# Redesigning a minibinder for an ABC transporter ATP-binding protein

The target is an ABC transporter ATP-binding protein from Bacteroidota, possibly just one domain of it.

Target sequence: MINSLRLDSVDLSFGKNKILSNVNFTCNTGEILAIFGRNGSGKSTLLKIMFGTLKPNKIEFYINNGKIEKISTKNKLIAYLPQASFLPKDITVRRIISMYFSDGETQDKIFYSPLINKIENQRLGTLSLGEQKYLEFLLIINLNHPFILLDEPFAMIEPLYIESIKDILTKYKNDKGIIITDHYYRDVFEIANKKIIIKDGTSYEILNLNELCDYGYIPLKKN

Starting binder: MEEYRELSLEEFKEAFLEAYKKGEDFYEAYMYFANSEDEEKEKEAKKLMIELVEKKDEELEKLR

Predicted structure:
Amino acid sequence: MINSLRLDSVDLSFGKNKILSNVNFTCNTGEILAIFGRNGSGKSTLLKIMFGTLKPNKIEFYINNGKIEKISTKNKLIAYLPQASFLPKDITVRRIISMYFSDGETQDKIFYSPLINKIENQRLGTLSLGEQKYLEFLLIINLNHPFILLDEPFAMIEPLYIESIKDILTKYKNDKGIIITDHYYRDVFEIANKKIIIKDGTSYEILNLNELCDYGYIPLKKN
Amino acid sequence: MEEYRELSLEEFKEAFLEAYKKGEDFYEAYMYFANSEDEEKEKEAKKLMIELVEKKDEELEKLR
């Protein structure tokens, strides 16, 4: 099934501090949209608004050409990997997987993912931050939502896990629209078909790595 | 209304447990509260998840 997601506009201010003012883009089934921006540019805020945990001042948001009048997680349209860890620490990896998924097919996909067999009997609180993020990613990407929002999935991740995440994203985009933010811009550029950058509350389409420098995302290199 | 953002802690607890009893995916309720930026809601969501796992284990042992 082909699904479409379109954000025509979003406005958000915290008091006098304008965070988002002119952001627009689309993301369809089979696409990976990368959203770049420096810390404090509103990337995480935008994902929270799209997921529905933060209410914007104004939004024009459409899924399959139907206007989203209430941004609500009850619609089961959007799954979200937050930047911060979201799982309780006093539960084992094996148990959280079976709590999330009752079906053997989905559980097998996760249990046979790289490194899971080494940590499956550990409690989440004993995992490295990278292991915890990797597990959280695996849980979110295997949900049946047509759209997936990923806030820094590569953060604190060891190189082996990064390649696993890239492989999974490339495979799973066939059934999903994926929106990703991350500071690992080379890895993100490799997998993304569409790219935007947010600067001063406004989104701009970009095509190549040079434009990250032009918008001040990557500093100029000095000799 | 139907948005988890507007629920009280008690309303959330009821919605979470109801979804679990029906065998439905509780993801929506959990993630909304666990990422609400309200410390009490986040703490309660994590506590409820652990309690459900412990309750499930007890029920499985009764069937043995």

All structures and binding effects here are model predictions, and experiments could show something different.

## Round 1: Y27I and E37G

Y27I and E37G come out far ahead of the starting binder in the prediction. On binder helix 2, Y27 lies against target A79, Y100, I140, L143 and H145 and hydrogen-bonds to Y80's backbone. The smaller isoleucine keeps only Y100, while binder M31 shifts onto target Y100 and I140. Loop mutation E37G gives up a salt bridge to target K48. Better seating of the helix may outweigh these losses. This design becomes the reference.

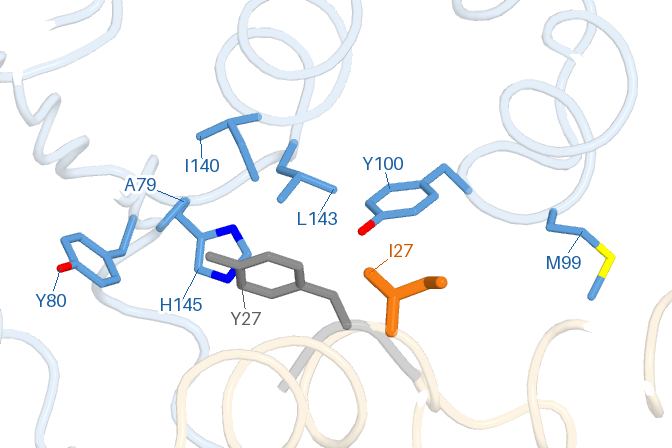
Y27I near target Y80, Y100 and I140, with the old side chain gray, the new one orange and target residues blue. Here and below, any dashes link polar atoms that lie close in one sampled model; some don't hold up in repeat predictions, and the text doesn't count them.

## Round 2: Y30R, Y32W and I50G

With Y30R, Y32W and I50G, the prediction falls far behind the reference. Binder Y30 and Y32 normally hydrogen-bond to the backbone of target F86 and F51, respectively, and I50 on helix 3 rests on target P88. The variant has no reliable pose, so the cause is unclear.

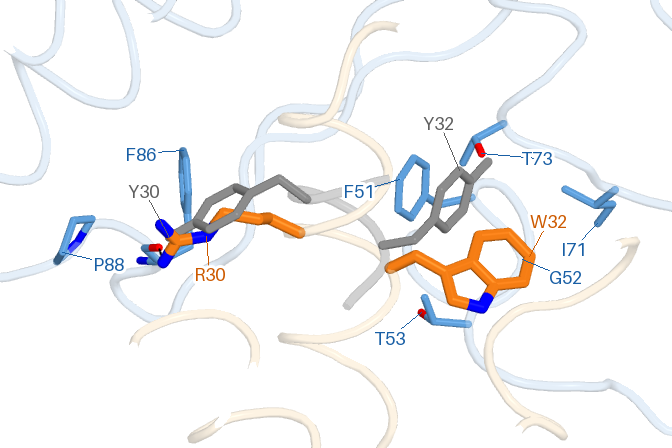
Y32W and Y30R with target F51, I71 and F86.

## Round 3: R5H, E28L and Y32R

R5H, E28L and Y32R come out far behind in the prediction. In the reference, binder R5 hydrogen-bonds to target G52's backbone, E28 to target H145, and Y32 to target F51's backbone. Leucine cannot replace glutamate's bond, but the model finds no dependable binding arrangement to confirm what is lost.

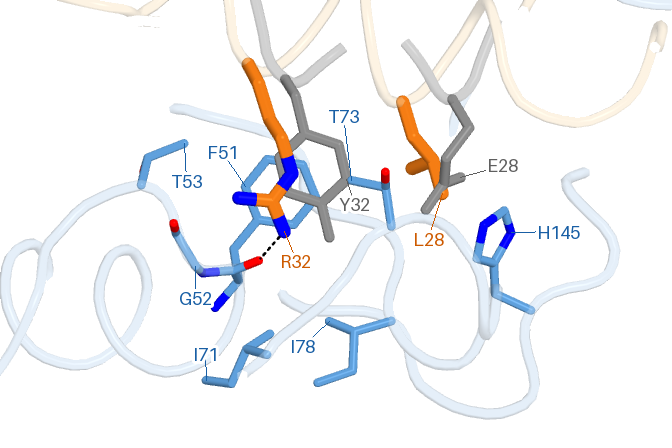
Y32R and E28L with target F51, T73 and H145.

## Round 4: I50V and V53A

I50V and V53A come out level in the prediction, leaving the reference unchanged. Valine still touches target P88, and alanine still reaches target I91, R95 and M99. Smaller nonpolar side chains seem sufficient on this stretch of helix 3.

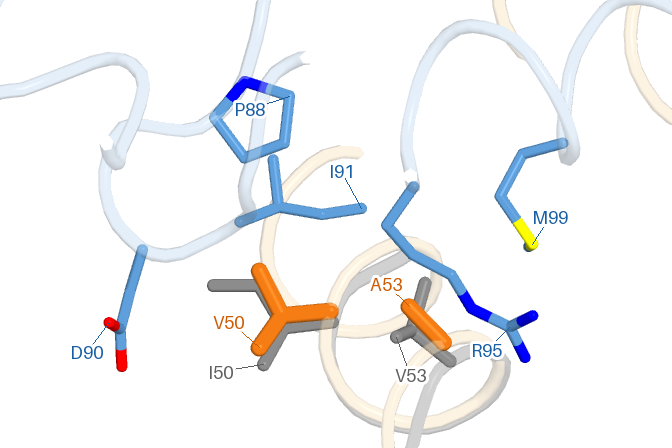
V53A and I50V beside target P88, I91, R95 and M99.

## Round 5: R5Q, E28K and L52F

The prediction puts R5Q, E28K and L52F far behind. Binder Q5 only grazes target G52, K28 touches target H145 without glutamate's hydrogen bond, and F52 loses leucine's contact with target M99. Each site is eroded, so none can be singled out.

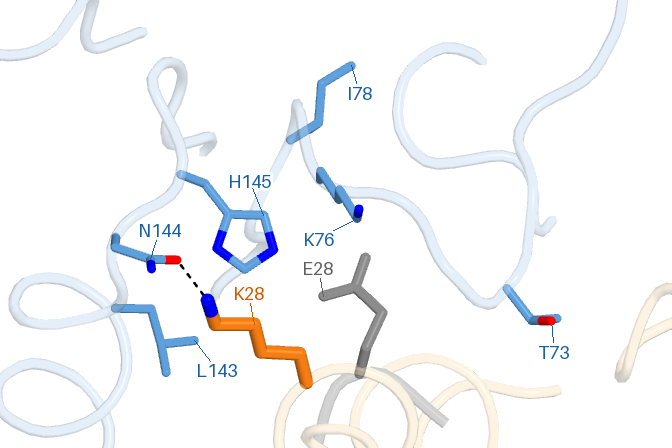
E28K near target T73, K76 and H145.

## Round 6: R5D, N35R and I50V

R5D, N35R and I50V come out behind in the prediction. Binder D5 trades target G52 and K55 for a salt bridge to K70. On helix 2, R35 adds target F51 and F86 to asparagine's Y80 and P82, while V50 adds target I91. Binder Y32, however, loses its bond to target F51. Placing a charge among aromatic rings may also be costly.

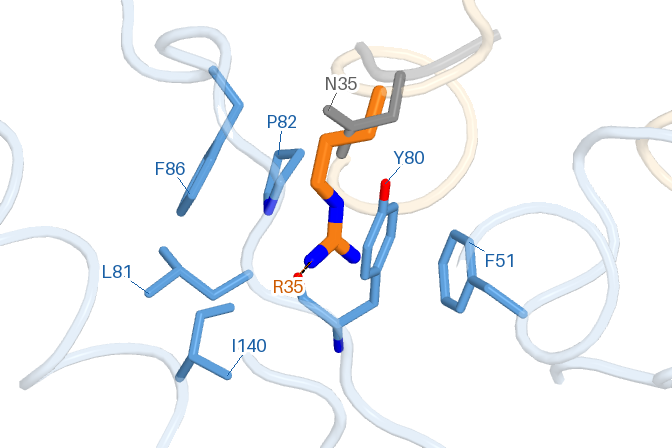
N35R among target F51, Y80, P82 and F86.

## Round 7: Y30H, N35F and V53Q

Together, Y30H, N35F and V53Q land far behind in the prediction. Binder F35 spreads across target F51, Y80, P82 and F86. But H30 lacks tyrosine's bond to target F86's backbone, and polar Q53 loses valine's contact with target M99. Binder M31 also leaves target F86 and Y100. These losses may swamp any benefit from the new ring.

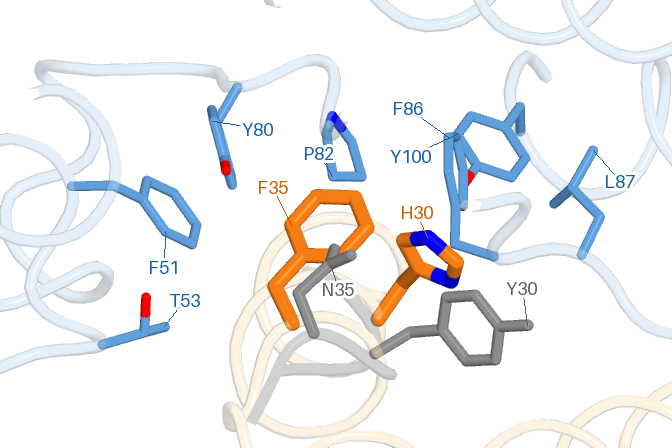
N35F and Y30H with target F51, Y80, P82 and F86.

## Round 8: E2K, M31H and N35F

E2K, M31H and N35F come out ahead in the prediction and form the new reference. Binder F35 covers the same nonpolar patch as in round 7, suggesting that its partners caused that setback. H31 gives up methionine's contact with target I140 but adds a hydrogen bond to target Y100. K2 merely brushes target K74, though neighbouring E3 gains bonds to target S72 and T73. The credit cannot be divided.

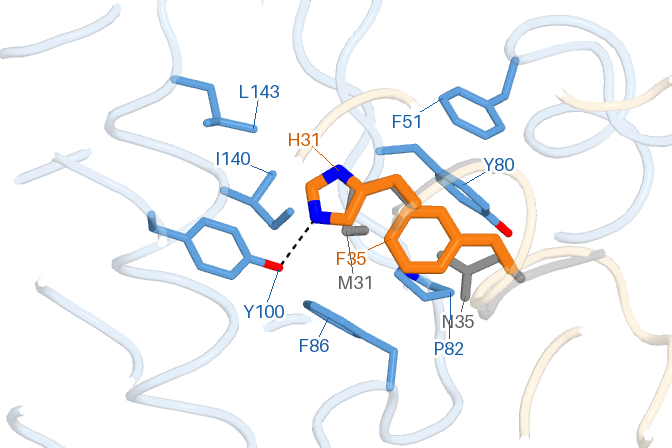
N35F and M31H with target F51, Y80, F86 and Y100.

## Round 9: E6D and Y32I

The prediction comes out even for E6D and Y32I, so neither is kept. Aspartate preserves the salt bridge to target K70. Isoleucine stays against target F51 and T73 but drops T53 and the bond to F51's backbone. That bond appears dispensable here, perhaps because nonpolar contact remains.

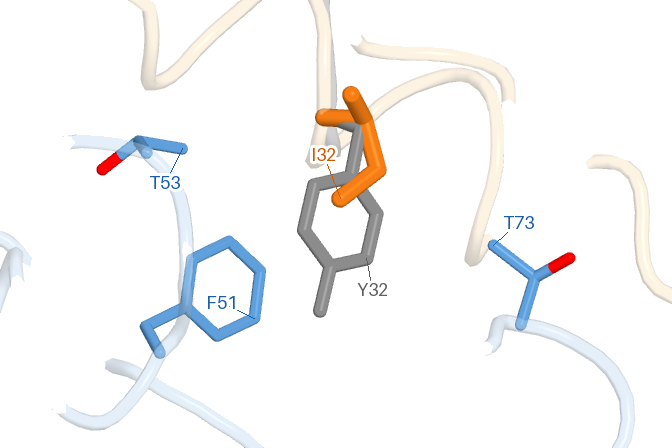
Y32I beside target F51, T53 and T73.

## Round 10: E28M and M49R

E28M and M49R fall far behind in the prediction. Binder E28 had bonded to target H145, and M49 on helix 3 had nestled against target P88, I96 and M99. Removing a polar partner and adding charge to a greasy patch could both hurt, but the pose is too uncertain to tell.

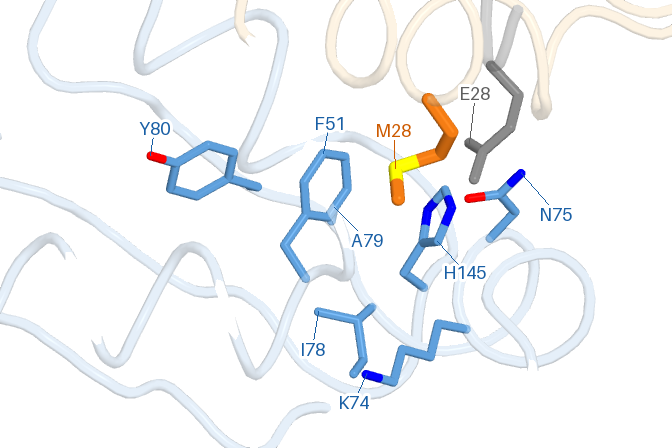
E28M near target K74, I78 and H145.

## Round 11: Y4K and R5F

Y4K and R5F come out behind in the prediction. Y4 and R5, in the binder's N-terminal loop, lie along the target's K70–K74 loop and hydrogen-bond to T73 and I71. Neither replacement holds a lasting contact, and binder E3 loses target S72. Lysine may be unwelcome beside this already lysine-rich stretch.

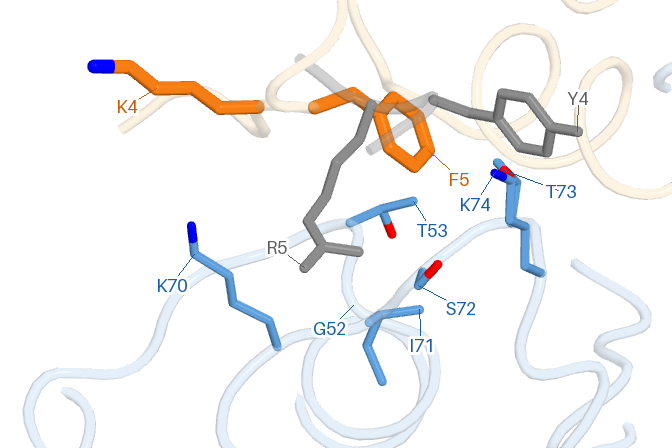
R5F and Y4K along target K70, I71, T73 and K74.

## Round 12: I27Y and F35N

Restoring two starting residues, I27Y and F35N, puts the design behind in the prediction. Binder Y27 adds target L143 to Y100, but N35 keeps only target Y80 and P82, losing F51 and F86. Binder E3 also sheds hydrogen bonds. This fits a preference for a ring at 35, although the reversions are not separated.

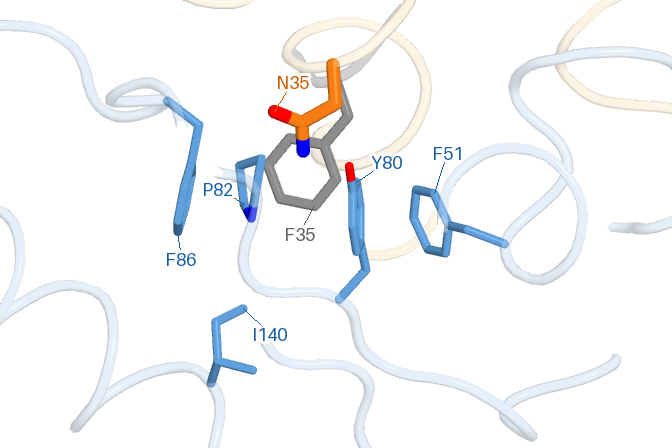
F35N facing target F51, Y80, P82 and F86.

## Round 13: E3F and E28R

E3F and E28R come out behind in the prediction. Binder F3 leans on target K70 and I71 in place of glutamate's bonds to S72 and T73. R28 trades the bond to target H145 for bonds to the backbone of N75 and I78. The new contacts apparently do not compensate.

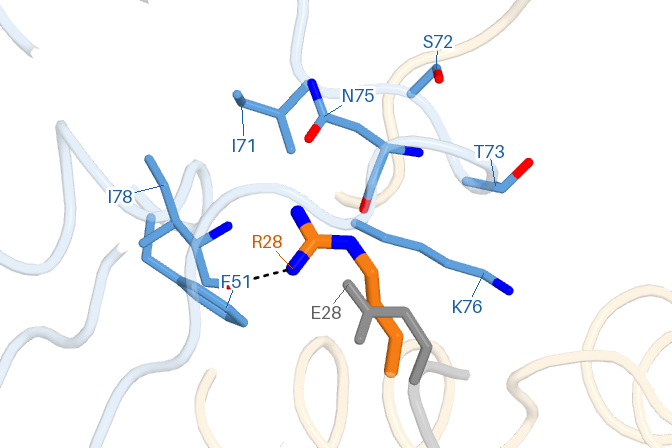
E28R near target N75, K76 and I78.

## Round 14: M1Q, E3S and L52M

The prediction places M1Q, E3S and L52M behind the reference. Binder position 1 stays peripheral. S3, perhaps too short, loses target S72 and T73, and binder Y4's bond to T73 goes too. M52 only skims target M99, where leucine sat snugly.

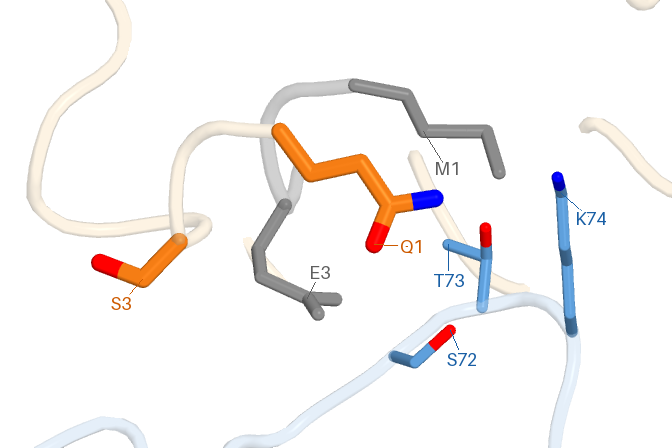
E3S and M1Q beside target S72, T73 and K74.

## Round 15: R5Y, I50V and V53A

R5Y, I50V and V53A come out ahead in the prediction and become the reference. Binder Y5 keeps the bond to target I71's backbone, lies against G52, I71 and T73, and removes a positive charge near K70. V50 retains target P88 and I91, while A53 keeps I91 and M99 and bonds to R95 through its backbone. Since I50V and V53A were neutral in round 4, R5Y is the likeliest contributor, though that reference was different.

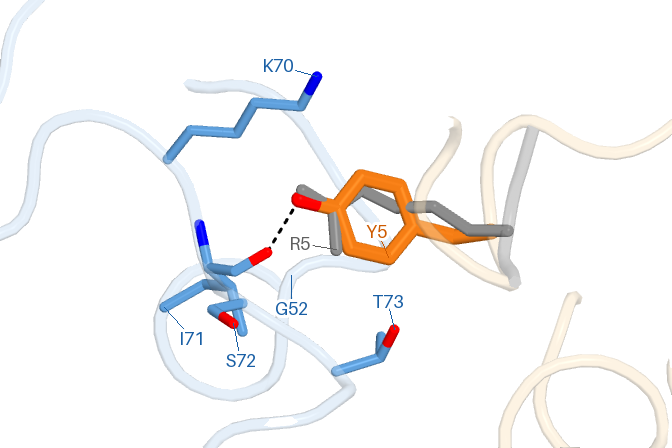
R5Y against target G52, K70, I71 and T73.

## Round 16: K55R, E59L and E61R

K55R, E59L and E61R come out behind in the prediction. Binder K55 only brushes target R95, E59 and E61 on helix 4 make no lasting contact, and none of the replacements engages the target. Far away, binder E3 and Y4 lose bonds to target T73, but the local contacts do not explain the result.

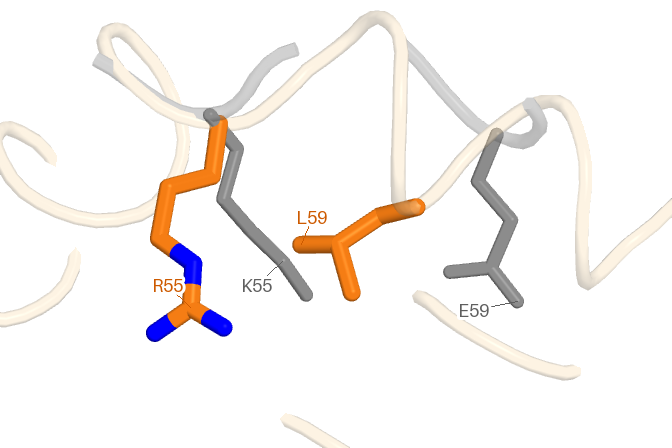
K55R and E59L, with no target residue close enough to draw.

## The resulting design

The best design is that of round 15, far ahead of the start in the prediction and with a confidently modelled interface. It carries E2K, R5Y, Y27I, M31H, N35F, E37G, I50V and V53A.

Final binder: MKEYYELSLEEFKEAFLEAYKKGEDFIEAYHYFAFSGDEEKEKEAKKLMVELAEKKDEELEKLR

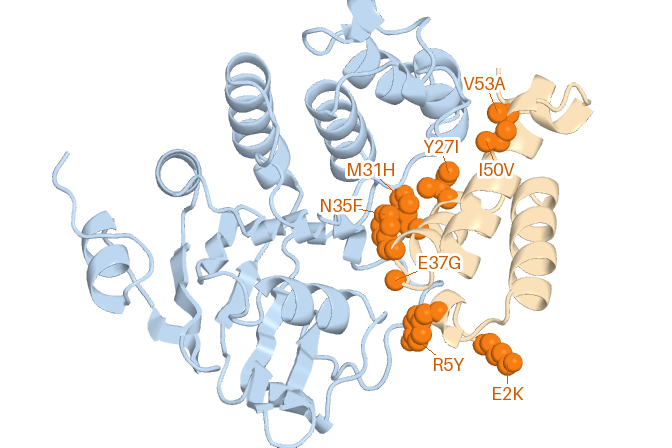
The final complex, with the target pale blue, the binder pale orange and side chains changed from the start as orange spheres.

## What this target wants

Most mutations arrive in groups, so these preferences are inferences. On binder helix 2, the predictions favor phenylalanine at 35, over target F51, Y80, P82 and F86, with compact I27 and hydrogen-bonding H31 against target Y100. They also favor keeping E28 for target H145 and Y30 for target F86's backbone, as every variant replacing either falls behind. Position 32 accepts tyrosine or isoleucine against target F51.

In the binder's N-terminal loop, the predictions favor E3, Y4 and Y5 along target K70–T73, with an acid at 6 facing K70. An aromatic ring alone may not suffice at 5, since the phenylalanine variant loses contact.

On helix 3, they favor nonpolar residues facing target P88, I91 and M99: keep M49 and L52, while valine at 50 and alanine at 53 are enough. They argue against putting charged or polar side chains into that patch, disrupting the bonds to target T73, or assuming that positions outside the interface are free to change.